# Nanobody design against a DUF6933 domain-containing protein

A lone tryptophan marks the binding site on the target, a DUF6933 domain-containing protein from Gammaproteobacteria. It lies in a loop beside a helical surface that mixes charged and hydrophobic side chains. All structures and outcomes here were computed, with no affinity measurements behind them.

Target sequence: MVVLRGTHKLLKVLHTTASPSDFSDTALGDWYINRIVVDRQPLLLCVVANSLLAMITPARDVKNLPQHFPELVQNRLQRLGADQTTVDAEVAAMQAVMVGKTQDRSVVGTMVDFAKVIPYYLPIGGWEMEDLEIAEDKLAETPCRCGRAQATIWPGRDSLRLLQTRWQPVGDVH

Starting nanobody: EVQLVESGGGVVQPGGSLRLSCVASRIKNDLILMAWYRQTPGNQRDWLATIFAVGSKFYADSVKGRFTVSRDNAKNTVYLQMNSLRPEDTALYYCRDFVFDYWGQGTLVTVSS

Folding the sequences together gives this model.
């Protein structure tokens, strides 16, 4: 199960009621989703709570986002270079997609920061899917994080570490 | 075209303070995502602090509570206020523009008696 977190406005477009206080049963946790506009084109910015890994996707079919979301994550983690066994396990844990309200203000703050930066990573006058991927990769290497842990998060590196910790625990046999 | 110039380095005693400046020359720069790094000989550059245009600030554990990053958009400048300096803070200090991946030339900080 994975929980997508958004604003009330986004939740209305998804034609779902806000879930109770369910939590994601995934290594990366809840995905926070916000609509942004760059060069008059609508995009969805998706940021995962536990590592702040970002995905950027066109906002062309938002109502079907829950059905396609596991595939978006699969493609992002593969391009990040995650071990395929951990990708398969993470995606399998996302078979049930729930929708809820935003809860973590530090994740929302990071989304505001990223939303300000993204237009500078994209070509003026238009973008292709490869341009969105380049922007995602630059965000993945951006040190960030405030909040309870107070540790710096490197979204790309820490996503890989969380996937390995959850799905491939190192067995110290003795 | 865009150049980053660090200044404010020097020699200071342990426990002392320095303020580093990073000026983006030649164009208005929104300073959207700026960072400070430091480097000792033979080592990789270590990340110290990041500042976003919206004011969000992040610090490496080794400098949290002693260093403060700030910005002055009117002057196209980012600052690193360094307090309670230690001998291990001796390094060449760099600013970086993450958006365009520009680096300054660096300014040397030496902390010694």
């Amino acid at each position: 199960m994975v929980v997508l977190r958004g604003t009330h406005k986004l939740l209305k477009v998804l034609h779902t009621t806000a879930s109770p206080s369910d939590f994601s049963d995934t290594a990366l946790g809840d995905w926070y989703i916000n609509r942004i506009v760059v060069d008059r084109q609508p995009l969805l910015l998706c940021v995962v709570a536990n590592s702040l890994l970002a995905m950027i996707t066109p906002a062309r079919d938002v109502k079907n986002l829950p059905q396609h979301f596991p595939e978006l994550v699969q493609n992002r983690l593969q391009r990040l270079g995650a071990d395929q066994t951990t990708v398969d396990a993470e995606v399998a844990a996302m078979q049930a997609v729930m929708v809820g309200k935003t809860q973590d203000r530090s994740v929302v703050g990071t989304m505001v920061d990223f939303a300000k930066v993204i237009p500078y990573y994209l070509p003026i006058g238009g973008w292709e899917m490869e341009d969105l991927e380049i922007a995602e990769d630059k965000l993945a290497e951006t040190p960030c994080r405030c909040g309870r842990a107070q540790a710096t998060i490197w979204p790309g590196r820490d996503s890989l570490r969380l996937l390995q910790t959850r799905w491939q625990p190192v067995g110290d046999v003795h | 075209e865009v150049q980053l110039v660090e200044s404010g380095g020097g020699v200071v005693q342990p426990g002392g303070s320095l303020r580093l400046s990073c000026v983006a020359s030649r164009i208005k720069n929104d300073l959207i995502l700026m960072a400070w790094y430091r480097q000792t000989p033979g080592n990789q550059r270590d990340w110290l602090a990041t500042i976003f245009a919206v004011g969000s600030k992040f610090y490496a554990d080794s400098v949290k509570g002693r260093f403060t990053v700030s910005r002055d958009n009117a002057k196209n400048t980012v600052y690193l206020q360094m307090n309670s300096l230690r001998p291990e803070d001796t390094a060449l200090y760099y600013c970086r523009d993450f958006v365009f991946d520009y680096w300054g030339q660096g300014t040397l900080v030496t902390v010694s008696s």

Numbering is sequential along each chain, not an antibody scheme. Every residue named below 100 is the binder's, and every one above 100 is the target's.

In the starting model, CDR1 and CDR3 reached the target's helical Tyr120 and Tyr121, while CDR2 stretched from Asp113 to the loop at Thr152. Framework Trp47 rested against Pro143, Thr152 and that tryptophan, Trp154. Each variant was built on the running best.

1. A53P+V54L changed two CDR2 neighbours: Ala53 grazed the target's Lys116, and Val54 lay against Asp113 and Lys116. The variant scored above the start and became the running best. Pro53 settled against Lys116 and Val117, while Leu54 kept only Lys116. Phe52 gained Thr142, and Ile32 lost Val117. Proline may have stiffened the loop and filled space along the helix, though neither edit was tested alone.

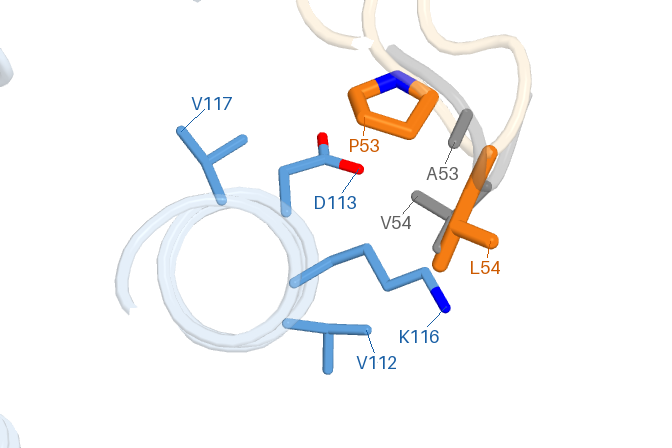
V54L and A53P near target Val112, Asp113, Lys116 and Val117, with old side chains gray, new ones orange and target residues blue. Each close-up shows one of several predicted models, with close polar atoms joined by dashes; the discussion ignores those that don't recur across predictions.

2. L33P replaced a CDR1 leucine that only brushed the target's Tyr121 and Thr142. It was expected to reduce affinity sharply and was dropped. No reliable binding pose emerged. Proline removes the backbone NH and restricts the chain, so it probably disturbed the nanobody's own local structure.

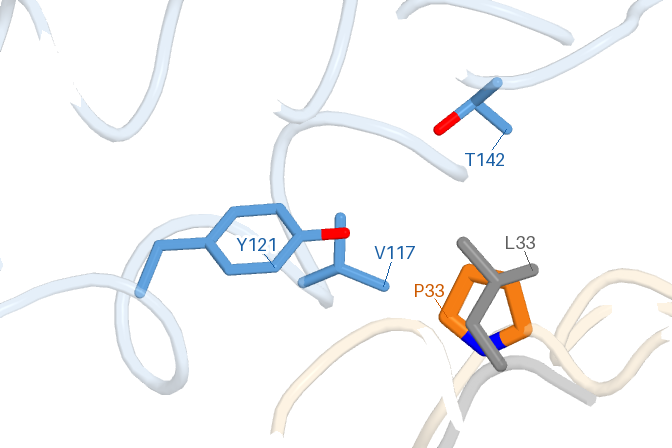
L33P with target Val117, Tyr121 and Thr142.

3. In L54G+K57Q, the outgoing leucine had leaned on the target's Lys116, and the lysine had skimmed Arg145. The variant scored about level with the running best and was not kept. Gly54 made only glancing contact with Lys116, Gln57 found no lasting partner, and Pro53 lost its packing against Lys116. Apparently neither original side chain was essential.

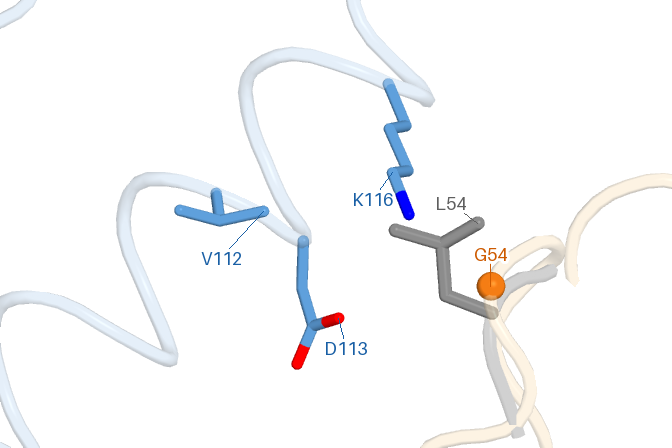
L54G with target Val112, Asp113 and Lys116.

4. K57R preserved the positive charge of the CDR2 residue that skimmed the target's Arg145. Predicted affinity was essentially unchanged, so lysine stayed. Arg57 held no steady contact, suggesting that this side chain lay outside the working interface.

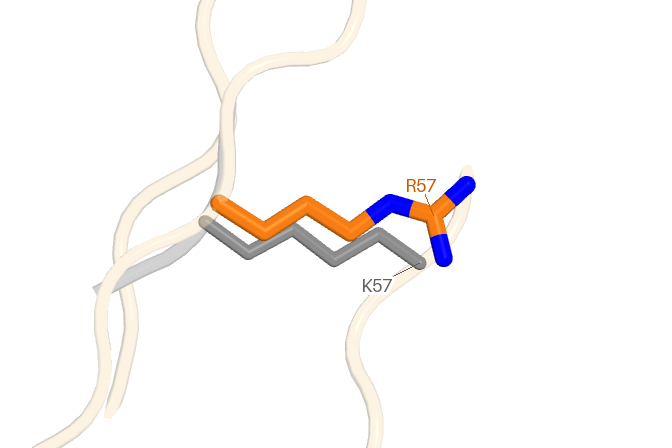
K57R, with no target residue close enough to be drawn.

5. I32L+F52L+Y59N spanned CDR1 and CDR2. Ile32 had touched the target's Tyr120, Phe52 had nestled among Asp113, Phe114, Val117 and Thr142, and the backbone of Tyr59 had hydrogen-bonded to Thr152. The combination scored far below the running best and was discarded. The complex could not be modelled with confidence. Losing the ring between helix and loop at position 52 was a plausible cause, but the other edits could have contributed.

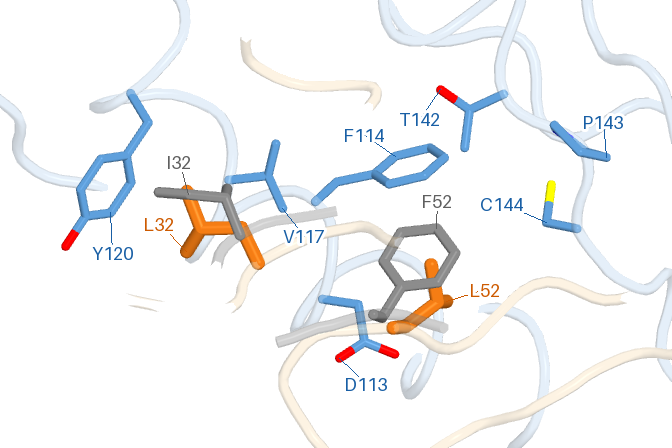
F52L and I32L with target Asp113, Phe114, Val117, Tyr120 and Thr142.

6. V99N put an amide in CDR3, where valine had rested against the target's Tyr120 and Tyr121. The edit was expected to hurt badly, and valine remained. The nanobody had no convincing placement on the target. Asparagine is costly to strip of water, and the tyrosine rings probably offered little in return.

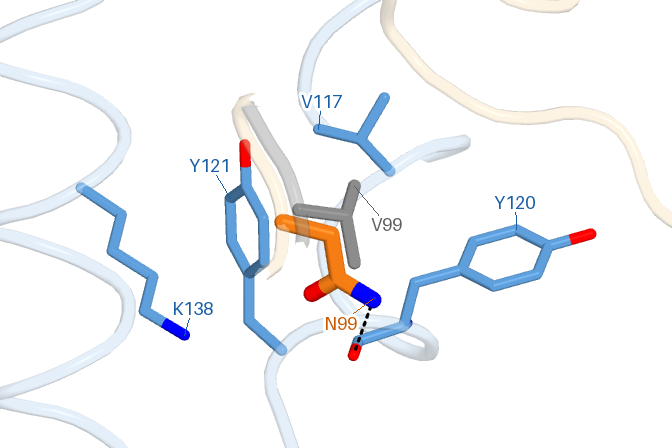
V99N with target Val117, Tyr120, Tyr121 and Lys138.

7. P53F+S56Y brought two aromatic rings into CDR2, where Pro53 had contacted the target's Lys116 and Val117 and Ser56 had hydrogen-bonded to Asp113. Scoring far below the running best, the pair was rejected. There was no dependable pose to inspect, but either ring might have crowded the helix.

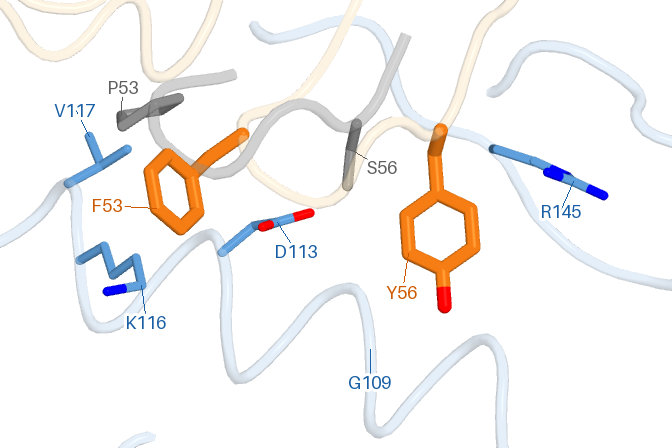
P53F and S56Y with target Gly109, Asp113, Lys116, Val117 and Arg145.

8. D30N+L33V altered CDR1. Asp30, initially hydrogen-bonded to the target's Tyr120, now had no stable partner, and Leu33 lightly touched Tyr121 and Thr142. The pair was expected to reduce affinity and was set aside. Asn30 remained unengaged, while Val33 met Val117. These contacts did not explain the decline.

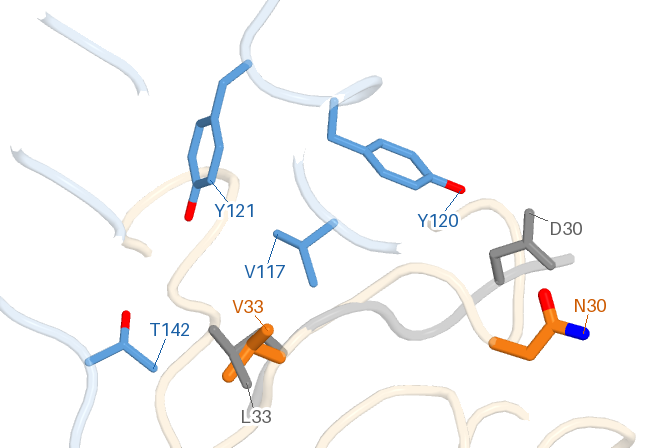
L33V and D30N with target Val117, Tyr120, Tyr121 and Thr142.

9. V99I added one carbon to the side chain lying against the target's Tyr120 and Tyr121. It was expected to enhance affinity and joined the running best. Ile99 touched the same tyrosines, presumably covering them more fully. Together with V99N, this pointed to a preference for nonpolar surface here.

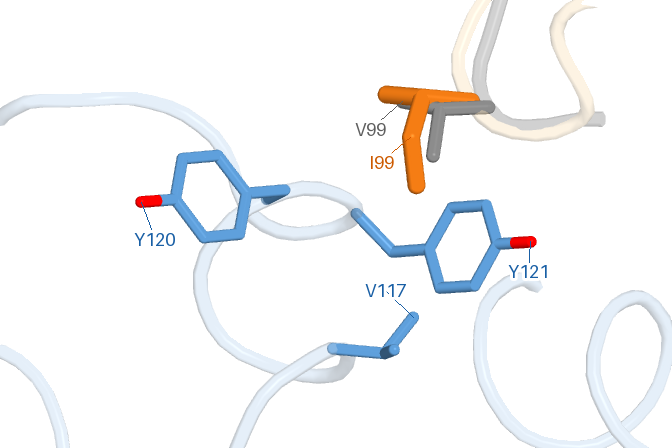
V99I with target Val117, Tyr120 and Tyr121.

10. L33F substituted a ring for Leu33, which by now sat against the target's Val117. The variant scored far below the running best, so leucine was retained. Phe33 reached Val117 and Thr142, Leu31 met Tyr120, and the Phe98 backbone hydrogen-bonded to Tyr121. However, Ile32 lost Tyr120 and Phe52 lost Val117. The ring seemed to have gained contacts by pushing its neighbours out of a better arrangement.

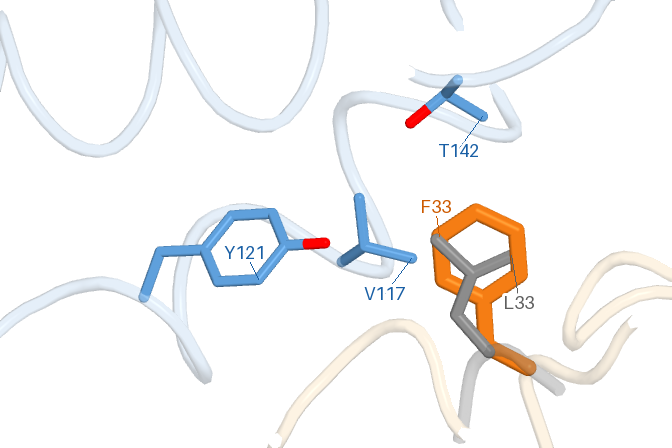
L33F with target Val117, Tyr121 and Thr142.

11. I32M+P53D+L54W changed residues facing the target's helix: Ile32 on Tyr120, Pro53 on Lys116 and Val117, and Leu54 on Lys116. Together the edits were expected to reduce affinity greatly, and none was kept. Trp54 lay across Asp113, Lys116 and Val117 and hydrogen-bonded to Asp113, but Met32 and Asp53 had no persistent contacts. Leu33 also lost Val117, and Phe52 lost Phe114. The scattered loss of hydrophobic packing probably outweighed the tryptophan's gains.

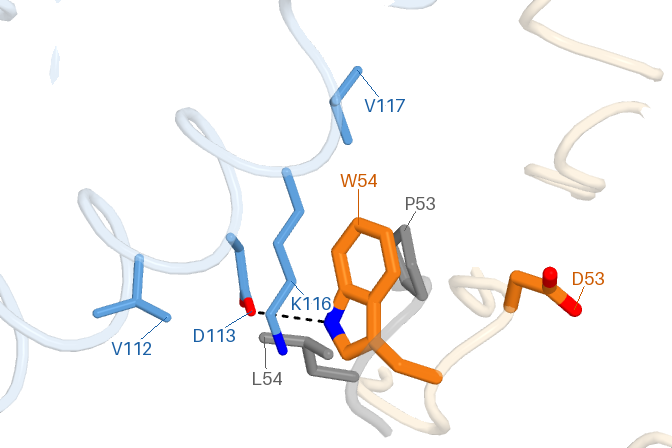
L54W and P53D with target Val112, Asp113, Lys116 and Val117.

12. L54I+S56L reshaped the side chain on the target's Lys116 and removed the hydroxyl bonded to Asp113. This variant scored far below the running best and went no further. Its binding pose was uncertain. As with S56Y, bulk at position 56 may have been hard to accommodate, although both edits came with companions.

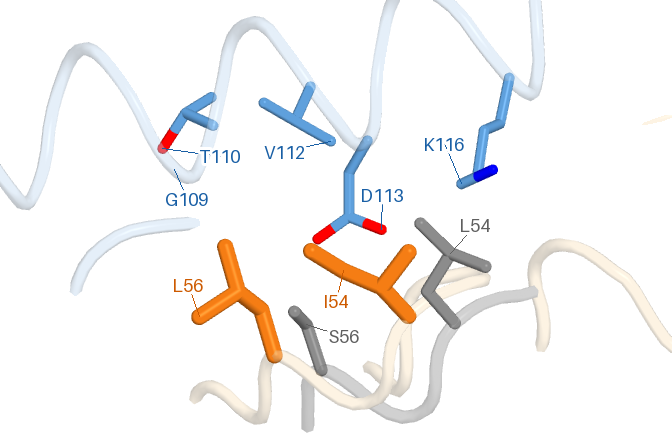
L54I and S56L with target Gly109, Thr110, Val112, Asp113 and Lys116.

13. F58V shrank a CDR2 residue that lay over the target's Cys144 and Arg145. The edit was expected to help and was carried forward. Val58 kept both partners and added Thr152, while Phe98 gained Thr142 and Phe52 lost Val117. A compact, branched side chain likely let the target's loop sit closer.

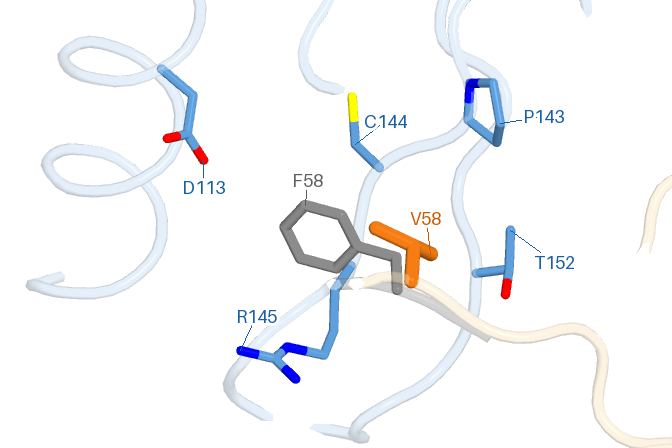
F58V with target Asp113, Pro143, Cys144, Arg145 and Thr152.

14. L33V+Y59F shortened the leucine on the target's Val117 and removed the hydroxyl of Tyr59, whose backbone bonded to Thr152. The pair scored below the running best and was dropped. Both interactions survived, leaving no clear explanation in the contacts. Its presence in two declining variants made Val33 a suspect, though it was never isolated.

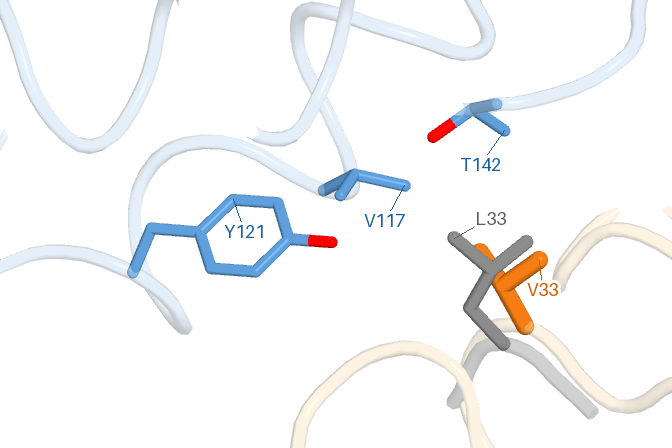
L33V with target Val117, Tyr121 and Thr142.

15. F52W+K57T+F98E involved CDR2 and CDR3. Phe52 had contacted the target's Asp113, Phe114 and Thr142, the Lys57 backbone had bonded to Arg145, and Phe98 had covered Thr142 and Pro143. Expected to enhance affinity, the variant became the running best. Trp52 kept the old partners, added Val117, Leu139 and Cys144, and hydrogen-bonded to the Pro143 backbone. Thr57 merely grazed Arg145, as Glu98 did Tyr121. Asp113 lost its bond to Ser56 but gained one to the Leu54 backbone, along with contact from Pro53, and Leu54 reached Val112. The indole probably filled the space between helix and loop better while supplying a hydrogen-bond donor, but its contribution could not be separated from those of the other edits.

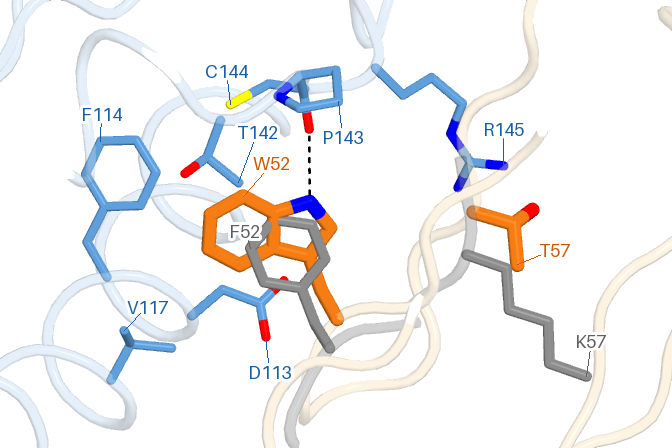
F52W and K57T with target Asp113, Phe114, Val117, Thr142, Pro143, Cys144 and Arg145.

The overall best design carried F52W+A53P+V54L+K57T+F58V+F98E+V99I. It scored far above the start, and its interface was predicted with confidence.

Final sequence: EVQLVESGGGVVQPGGSLRLSCVASRIKNDLILMAWYRQTPGNQRDWLATIWPLGSTVYADSVKGRFTVSRDNAKNTVYLQMNSLRPEDTALYYCRDEIFDYWGQGTLVTVSS

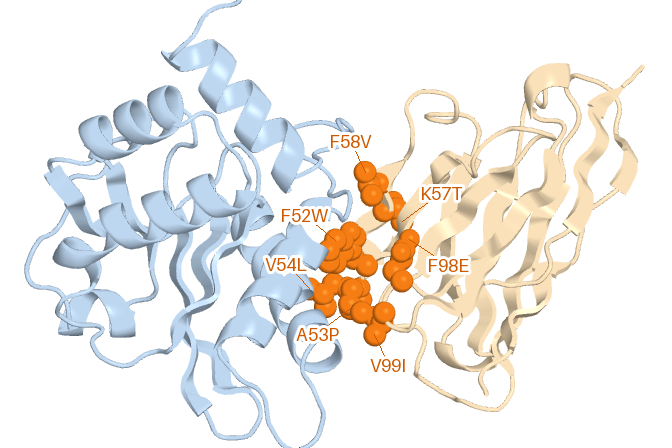
The final complex, with the target pale blue, the binder pale orange and side chains that differ from the start as orange spheres.

Against this target, the predictions favored a large aromatic at binder position 52, bridging the helix and the loop around Pro143. They favored branched aliphatic residues nearby: isoleucine at 99 against Tyr120 and Tyr121, and valine at 58 against the loop. Ile32, Pro53 and the apparently more dispensable Leu54 lined the helix. Trp47 remained against Trp154, and hydrogen bonds joined the Tyr59 backbone to Thr152 and Lys64 to the Gln150 backbone. Leucine fared best among the residues tried at 33, while 57 tolerated several polar side chains.

The predictions argued most directly against proline or phenylalanine at 33 and asparagine at 99. Less certainly, because the edits came in groups, they disfavored valine at 33, replacing Ile32, losing the ring at 52, bulk or negative charge at 53, and large side chains at 56.